Substitutions in an antibody Fv modelled against a ChsH2 zinc ribbon protein

The starting design is an antibody Fv, with VH and VL chains, modelled on a ChsH2 rubredoxin-like zinc ribbon domain-containing protein from Halobacteria. The target sequence may be just one domain of that protein. All structures and outcomes here come from computation, and none has been measured.

Target: MTAGEVPTYAEGEGLKHESWARALRDGVLLGQECADCEHVLGTPKSVCPGCSGRSLVTVRLPTSGKVFSETTIEVTPEGLGDRYQVGVVDLGPTRLLGRMSDEVEIGDTVAFDGFVEYEDLPGPRFVAEPTG

Starting design: VH: EVKLHQSGAELVNPGASVKISCKAPGYIFNSGAMEWVKQRPGHGLEWIGEIYPLSGVINYNEKFKDKATFTADTSSNTAYMQLSSLTSDDSAVYYCAKGRIRYWGQGTTVTVSS VL: DIELTQSPSSMYASLGERVTITCKASQDVLANVNWFQQKPGKSPKTLIYHSKFLADGVPSRFSGSGSGQDYSLIISSLEFEDMGIYYCLQLFDFPYTFGGGTKLELK

Folding the sequences together gives this model.
């Protein structure tokens, strides 16, 4: 996507993983809401896990949330440095796994900051915000 | 079907605070955000912000960040909005809404005396 | 903030007439648009959510369409009870914002 443009996505047919990944790389955090039961998903699916309906519509997820769980990875992966932290962030409507740029604890407030690449698959990145 | 019930009308003095309640059915209350909306005559509708009652995540419209405070009580399925330091500009009808603003409360009229 | 421009701001229409009200967003909102009807002294009533889905209990003469930045509410055959003010709302990005409203009056 060129700078300053929002990517075009298929509407009414649901969000594809490729489109989700492209939006993420452009700094846009997309998810899905079921138009039938209002269940919210952080990663694309074709069928609503809440009601088995197929009316999954594309929504933008909130970009701030609270750390629900976290784990520190001690392995020194190529290109990622010595150690790093991943966590599940409760964004409100749904929970999302992401890479932490700062050391965080359960309950900390974090904000979506961009993405990281792992084996050509992007994942969301979060940074700590001051406690409010 | 989905019924949101708000607290009654308020007549208050300038500089005071007021707290508006909104009760929803439990399965609705525990799913998604409670939204808050202001309507003044001649000024249309303004989104104040939202609270996710289970997680405690709150998103304020920056315009209202110093005016409104959201809380929620999951044991009573009731959300609250407190408005502080009231002025005549705060005289309005305030709505709660659920389901990504599909289900509306009946409204609470706040009148700040002159 | 995403601005929503409703057109027209007010209009007169005859019973049985097809009515179209438009809502233009300042950026793509990915069909995250709701439509509401409001009558004097009443809370808003949701007609359409996510651009095209008809809310429960809303007559089938109401429909919604659009994509990208351009959205429409359509009343296929105007009825007397349809008088009121119509609003669009975008729920794509914070702050969520409403259109300025369209007042629909009987000619």
């Amino acid at each position: 996507m060129t700078a300053g443009e929002v990517p075009t996505y298929a509407e009414g047919e649901g969000l594809k993983h490729e489109s989700w990944a492209r939006a993420l790389r452009d700094g846009v955090l997309l998810g899905q809401e079921c138009a039938d039961c209002e269940h919210v998903l952080g990663t694309p699916k074709s069928v609503c896990p809440g009601c088995s309906g197929r009316s999954l519509v594309t929504v933008r997820l909130p970009t701030s949330g609270k750390v629900f769980s976290e784990t520190t990875i001690e392995v020194t992966p190529e290109g990622l440095g010595d150690r790093y932290q991943v966590g599940v962030v409760d964004l409100g409507p749904t929970r999302l796994l992401g890479r932490m740029s700062d050391e965080v604890e359960i309950g900390d407030t974090v904000a979506f900051d961009g993405f990281v690449e792992y084996e050509d698959l992007p994942g969301p990145r979060f940074v700590a915000e001051p406690t409010g | 079907e989905v019924k949101l019930h708000q607290s009654g009308a308020e007549l208050v003095n300038p500089g005071a605070s007021v707290k508006i309640s909104c009760k929803a059915p439990g399965y609705i209350f525990n799913s998604g955000a409670m939204e808050w909306v202001k309507q003044r005559p001649g000024h249309g509708l303004e989104w104040i912000g939202e609270i996710y009652p289970l997680s405690g995540v709150i998103n304020y419209n920056e315009k209202f960040k110093d005016k409104a405070t959201f809380t929620a009580d999951t044991s009573s399925n009731t959300a609250y909005m407190q408005l502080s330091s009231l002025t005549s500009d705060d005289s309005a009808v305030y709505y709660c809404a659920k389901g990504r603003i599909r289900y509306w409360g009946q409204g609470t009229t706040v009148t700040v005396s002159s | 903030d995403i601005e929503l421009t409703q057109s027209p701001s007010s209009m007169y229409a005859s019973l049985g007439e097809r009515v179209t009200i438009t809502c233009k967003a300042s950026q793509d909102v990915l069909a995250n648009v709701n439509w509401f009807q409001q009558k004097p002294g009443k809370s808003p009533k949701t007609l359409i959510y996510h651009s095209k889905f008809l809310a429960d209990g809303v007559p089938s003469r109401f429909s919604g369409s659009g994509s990208g930045q351009d959205y429409s509410l359509i009343i296929s055959s105007l009825e007397f009870e349809d008088m009121g003010i119509y609003y669009c709302l975008q729920l794509f990005d914070f702050p969520y914002t409403f259109g300025g409203g369209t007042k629909l009056e009987l000619k």

Numbering runs sequentially along each chain. In CDR-H2, VH Y52 and V57 lie against the target loop spanning L91 to P93. In CDR-H3, VH R100, R102 and Y103 meet the acidic target residues E33 and E38. VL Y49, H50 and F53 cover target A35, S55 and V57, and VL N32 hydrogen-bonds to the backbone of target T58. In CDR-L3, VL F92 and D93 flank target R60. Each step is compared with the incumbent, the best design up to that point.

1. VH Y52 rests on target G92 and P93, VH N59 grazes target P62, and VL L30 grazes target Y9, L30 and T58. Should I expect VH Y52G/N59D with VL L30F to boost binding?

Prediction: No, expect a steep decline. The variant cannot be placed on the target with confidence, so the starting design remains the incumbent. Losing the tyrosine ring, a good partner for a flat glycine-proline surface, is a plausible cause, but the three substitutions cannot be separated here.

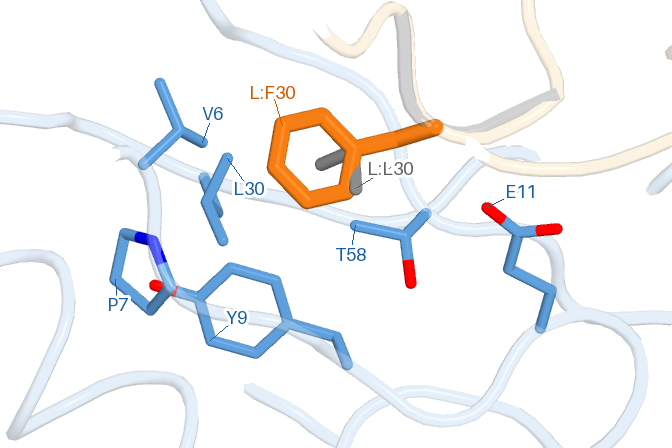
VL L30F near target V6, Y9, L30 and T58, with the variant laid onto the earlier pose, the old side chain gray, the new one orange and target residues blue. These views use one predicted model apiece and draw its polar contacts as dashes; only those that persist from model to model count as bonds in the text.

2. VH R100 lies against target E33 and V59 and forms a salt bridge with E33. I'm planning to introduce VH R100S. What happens to predicted binding?

Prediction: Binding stays put, and the incumbent is kept. Serine hydrogen-bonds to target E33, which suggests that a small polar group can serve this glutamate about as well as a charged one.

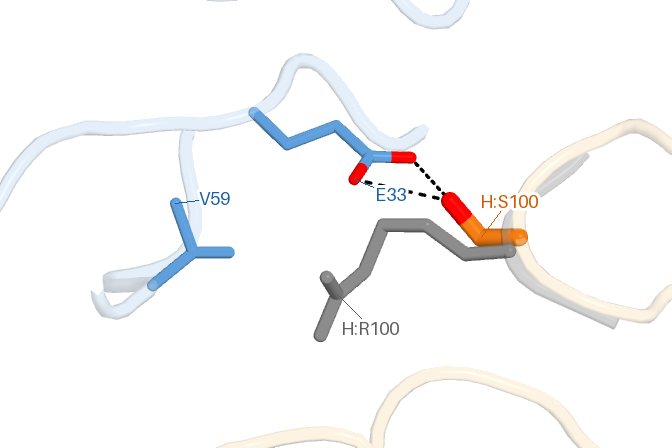
VH R100S with target E33 and V59.

3. VL A31, in CDR-L1, has no steady contact with the target. How does VL A31K rate as a modification to modelled binding?

Prediction: Neutral, most likely, so it is not adopted. The lysine only brushes target G12 and finds no salt bridge, so its charge probably has little to contribute.

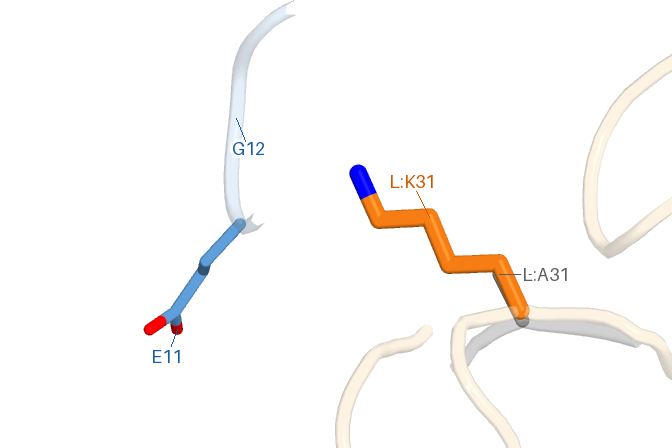
VL A31K with target E11 and G12.

4. VL F92 sits against target L30 and R60. What happens to predicted binding when the binder carries VL F92W?

Prediction: Binding probably improves, and this variant becomes the incumbent. Tryptophan keeps both contacts and adds target V6 and V59. The larger ring system seems to cover more of a greasy patch formed by the leucine, the valines and the arginine's hydrocarbon stem.

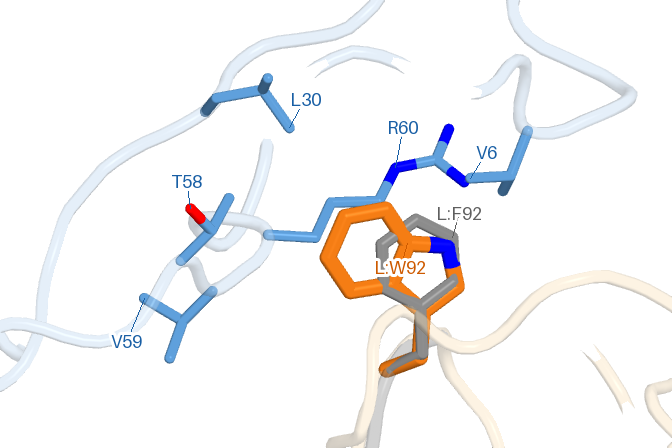
VL F92W with target V6, L30, V59 and R60.

5. VL F53, in CDR-L2, covers target A35, S55 and V57. Should I expect VL F53Y to boost binding?

Prediction: No, expect no change, and phenylalanine stays. Tyrosine covers the same residues and its hydroxyl gains no hydrogen bond to the target, so the ring appears to do the work.

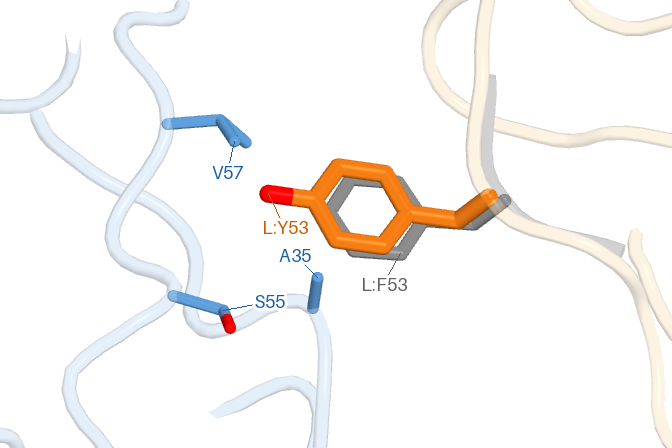
VL F53Y with target A35, S55 and V57.

6. In the incumbent, VH R102 lies alongside target E38 and forms a salt bridge with it. Suppose I introduce VH R102K. What happens to computed binding?

Prediction: Binding holds steady, and arginine is retained. Lysine makes less close contact but preserves the salt bridge, so either positive side chain seems to suit target E38.

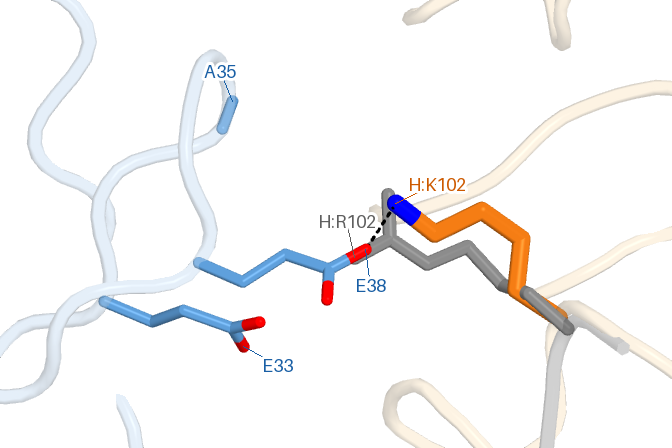
VH R102K with target E33, A35 and E38.

7. VH R100 still forms its salt bridge with target E33. How does VH R100T rate for predicted binding?

Prediction: Most likely neutral, leaving the incumbent in place. Threonine hydrogen-bonds to target E33 as serine does in step 2. Together they suggest that a hydrogen-bond donor is enough here.

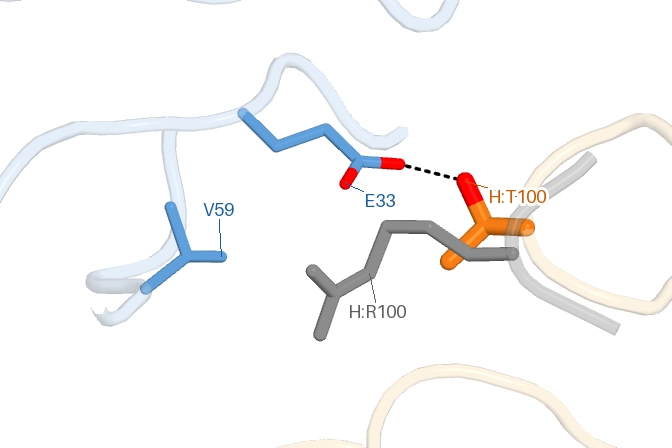
VH R100T with target E33 and V59.

8. VH S55 lightly touches target K66, D90 and G92, VH G56 grazes target K66, and VL H50 rests on target V57. What happens to modelled binding when the binder carries VH S55G/G56M and VL H50W?

Prediction: Binding probably stays level, and none of the three is kept. The new VH residues remain at the fringe, while VL W50 spreads over target E33, A35, V57 and V59. However, VH Y103 loses its hydrogen bond to target E38, and VL F53 loses contact with target V57. The gains and losses may cancel.

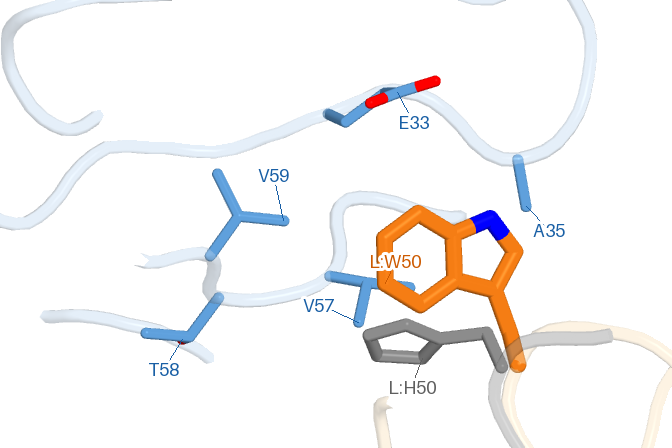
VL H50W with target E33, A35, V57 and V59.

9. VH G56 grazes target K66, VH V57 lies against target L91 and G92, and VL D93 forms a salt bridge with target R60. Should I expect VH G56E/V57I with VL D93W to boost binding?

Prediction: Yes, a large boost is likely, and all three join VL F92W in the new incumbent. VL W93 gives up the salt bridge but lies across target R60, P62 and T63. VH I57 now meets target K66, D90 and L91, while VH E56 still only grazes K66. Broader nonpolar contact is a reasonable explanation, since tryptophan sits well against proline and arginine, but no single substitution can take the credit.

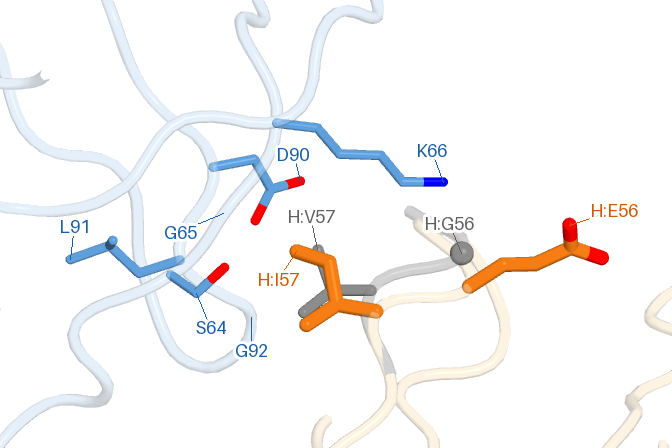
VH G56E/V57I with target K66, D90, L91 and G92.

10. VH L54 has no steady target contact, VL F53 covers target A35, S55 and V57, and VL W93 spans target R60, P62 and T63. I'm planning to introduce VH L54R and VL F53Y/W93L. What happens to predicted binding?

Prediction: Binding decreases, so the incumbent stands. VH R54 makes no steady contact either, and VL Y53 keeps the same partners. VL L93 reaches only target R60, and neighbouring VL F94 loses its contact with target P62. The smaller footprint could matter, though this step cannot distinguish it from an effect of the new arginine.

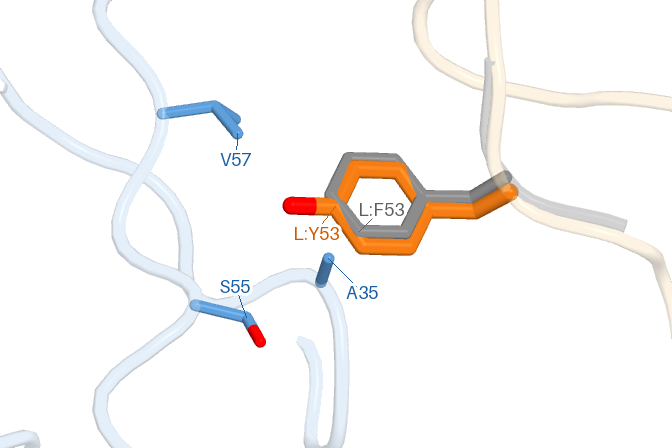
VL F53Y with target A35, S55 and V57.

11. VL F53 meets target A35, S55 and V57 in this incumbent too. How does VL F53Y alone now rate for modelled binding?

Prediction: Neutral in all likelihood, and it is not carried forward. The contacts are unchanged, as in step 5, which makes tyrosine an unlikely cause of the decline in step 10.

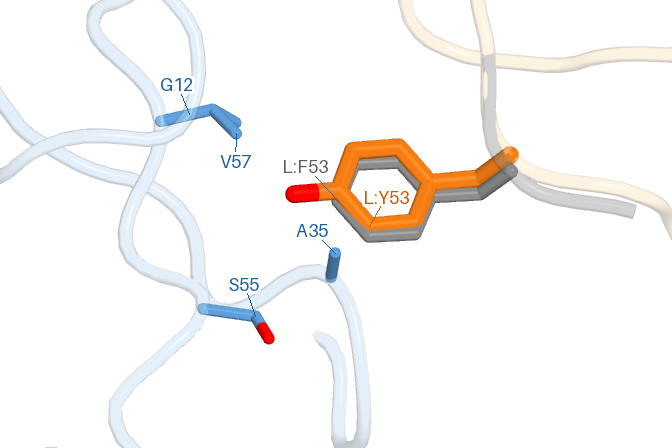
VL F53Y with target G12, A35, S55 and V57.

12. VH L54 sits in CDR-H2 without steadily touching the target. What happens to computed binding when the binder carries only VH L54R?

Prediction: Binding probably deteriorates sharply, and leucine stays. The arginine has no steady target contact, so direct contacts do not explain the result. Elsewhere, VH I57 loses target K66 and D90, and VL W93 loses target P62. VH Y52 picks up P62, while VL Q27 and W93 reach target G4. The effect may be an indirect shift in how the Fv sits. It also means the decline in step 10 cannot be pinned on VL W93L.

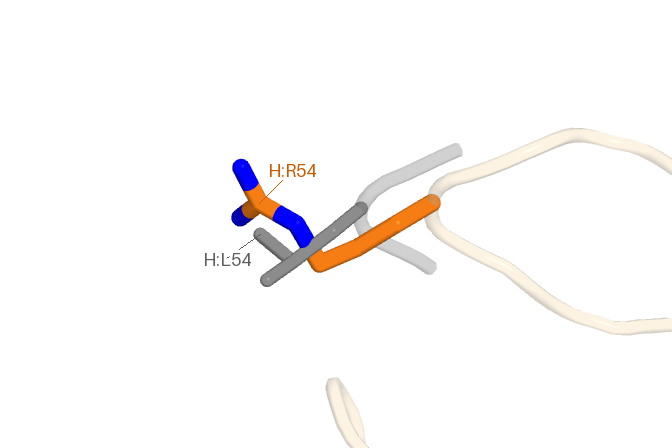
VH L54R, with no target residue close enough to be drawn.

13. VH I57 contacts target K66, D90 and L91. VL W92 covers target V6, L30, V59 and R60, and VL W93 covers target R60, P62 and T63. Should I expect VH I57E with VL W92Q/W93E to boost binding?

Prediction: No, expect about the same binding from a different pose, with the incumbent retained. VH E57 lies against target P62 and S64 and hydrogen-bonds to target T63 and the backbones of T63 and S64. VL Q92 makes hydrogen bonds to the backbones of target E5 and V6, while VL E93 sits near the like-charged E5. These polar contacts may compensate in the new pose, but they say little about what the original pose needs.

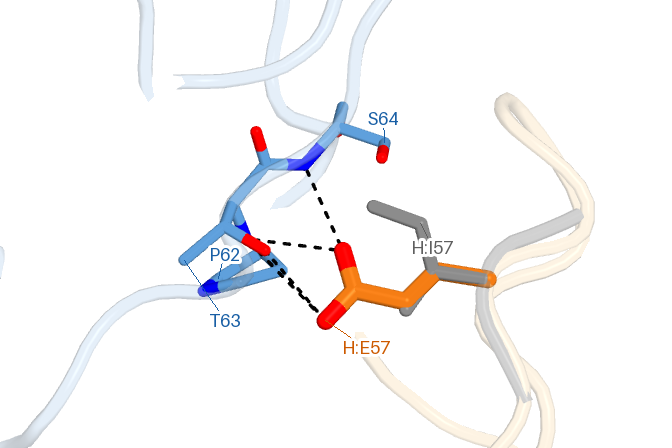
VH I57E with target P62, T63 and S64, with the old binder laid onto the new pose.

14. VH I57 meets target K66, D90 and L91, VL L30 rests on target Y9, and VL F53 covers target A35, S55 and V57. Suppose I introduce VH I57L and VL L30F/F53Y. What happens to predicted binding?

Prediction: Binding falls, and none of these is adopted. VL F30 adds target V6, and VL Y53 keeps its partners. VH L57 leaves isoleucine's site for target P62, while VL W93 loses target P62 and T63 and VL F94 loses P62. Weaker CDR-L3 coverage may explain the decline. Since tyrosine alone is neutral, suspicion falls on VH I57L, VL L30F or both.

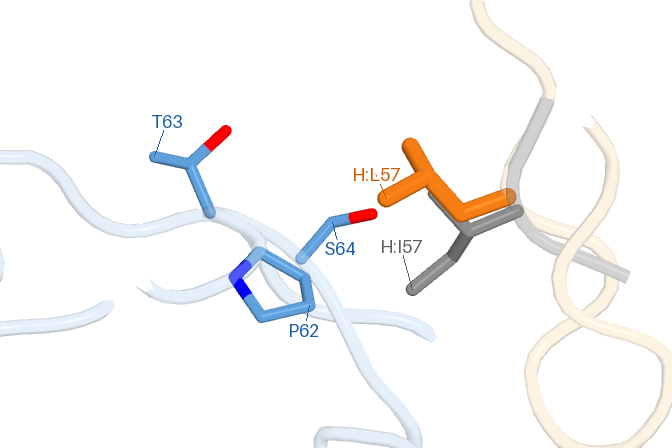
VH I57L with target P62, T63 and S64, with the old binder laid onto the new pose.

15. In the incumbent, VH S55 makes a backbone hydrogen bond with target K66. How does VH S55I rate as a modification to modelled binding?

Prediction: Harmful, most likely, so serine stays. Isoleucine contacts target K66, D90 and L91 without that hydrogen bond, and VH I57 loses D90 and L91. VH R100 also loosens against target E33, although VH Y52 gains target P62 and VH Y103 draws closer to target E38. The two isoleucines seem to compete for one site, which fits the tolerance of glycine at position 55 among the substitutions of step 8.

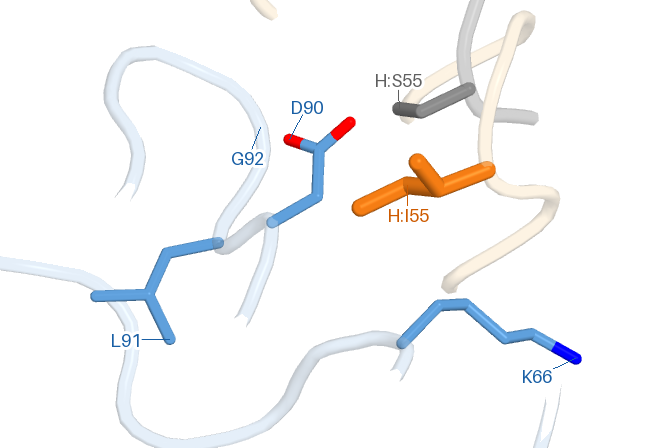
VH S55I with target K66, D90, L91 and G92.

16. VH I28, in CDR-H1, makes no steady contact with the target. What happens to predicted binding when the binder carries VH I28S?

Prediction: Binding probably stays level, and the incumbent is unchanged. Serine makes no steady contact either, consistent with a position outside the interface.

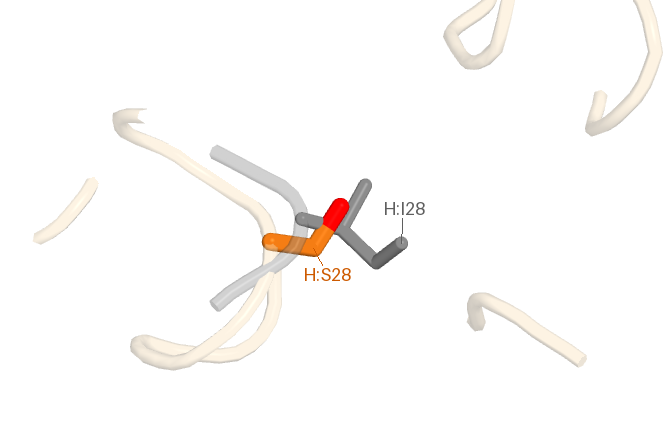
VH I28S, with no target residue close enough to be drawn.

The best design overall is the incumbent from step 9, carrying VH G56E/V57I and VL F92W/D93W. Its interface is modelled with confidence, and it is predicted to bind far better than the starting design.

Final design: VH: EVKLHQSGAELVNPGASVKISCKAPGYIFNSGAMEWVKQRPGHGLEWIGEIYPLSEIINYNEKFKDKATFTADTSSNTAYMQLSSLTSDDSAVYYCAKGRIRYWGQGTTVTVSS VL: DIELTQSPSSMYASLGERVTITCKASQDVLANVNWFQQKPGKSPKTLIYHSKFLADGVPSRFSGSGSGQDYSLIISSLEFEDMGIYYCLQLWWFPYTFGGGTKLELK

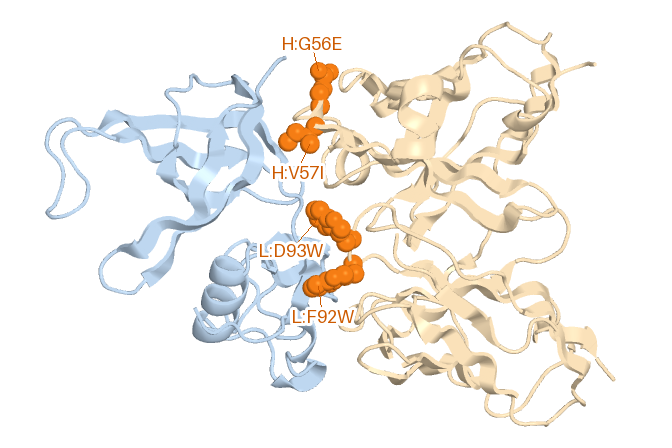
The whole final complex, with the target pale blue, the binder pale orange and the side chains that differ from the start as orange spheres.

For this target, the predictions favor large aromatic side chains in CDR-L3. The clearest case is VL W92 over target V6, L30, V59 and R60. Beside it, VL W93 and F94 cover the loop around target P62. In CDR-H2, the favored arrangement has VH Y52 against target G92 and P93, VH I57 against target K66, D90 and L91, and a small residue at VH 55. Support for VL W93, VH I57 and VH Y52 comes only from combined substitutions, and a more polar set does about as well in another pose.

The acidic target residues appear less selective. Target E33 accepts arginine, serine or threonine at VH 100, and target E38 accepts arginine or lysine at VH 102. Either phenylalanine or tyrosine at VL 53 suits target A35, S55 and V57.

The predictions disfavor arginine at VH 54, despite its lack of direct contact, and isoleucine at VH 55, where it seems to crowd VH I57. They also call for caution with combinations that remove the VH Y52 ring or pull CDR-L3 off target P62 with nothing to compensate. A larger side chain looks most useful when it covers fresh target surface and leaves its neighbours' contacts intact.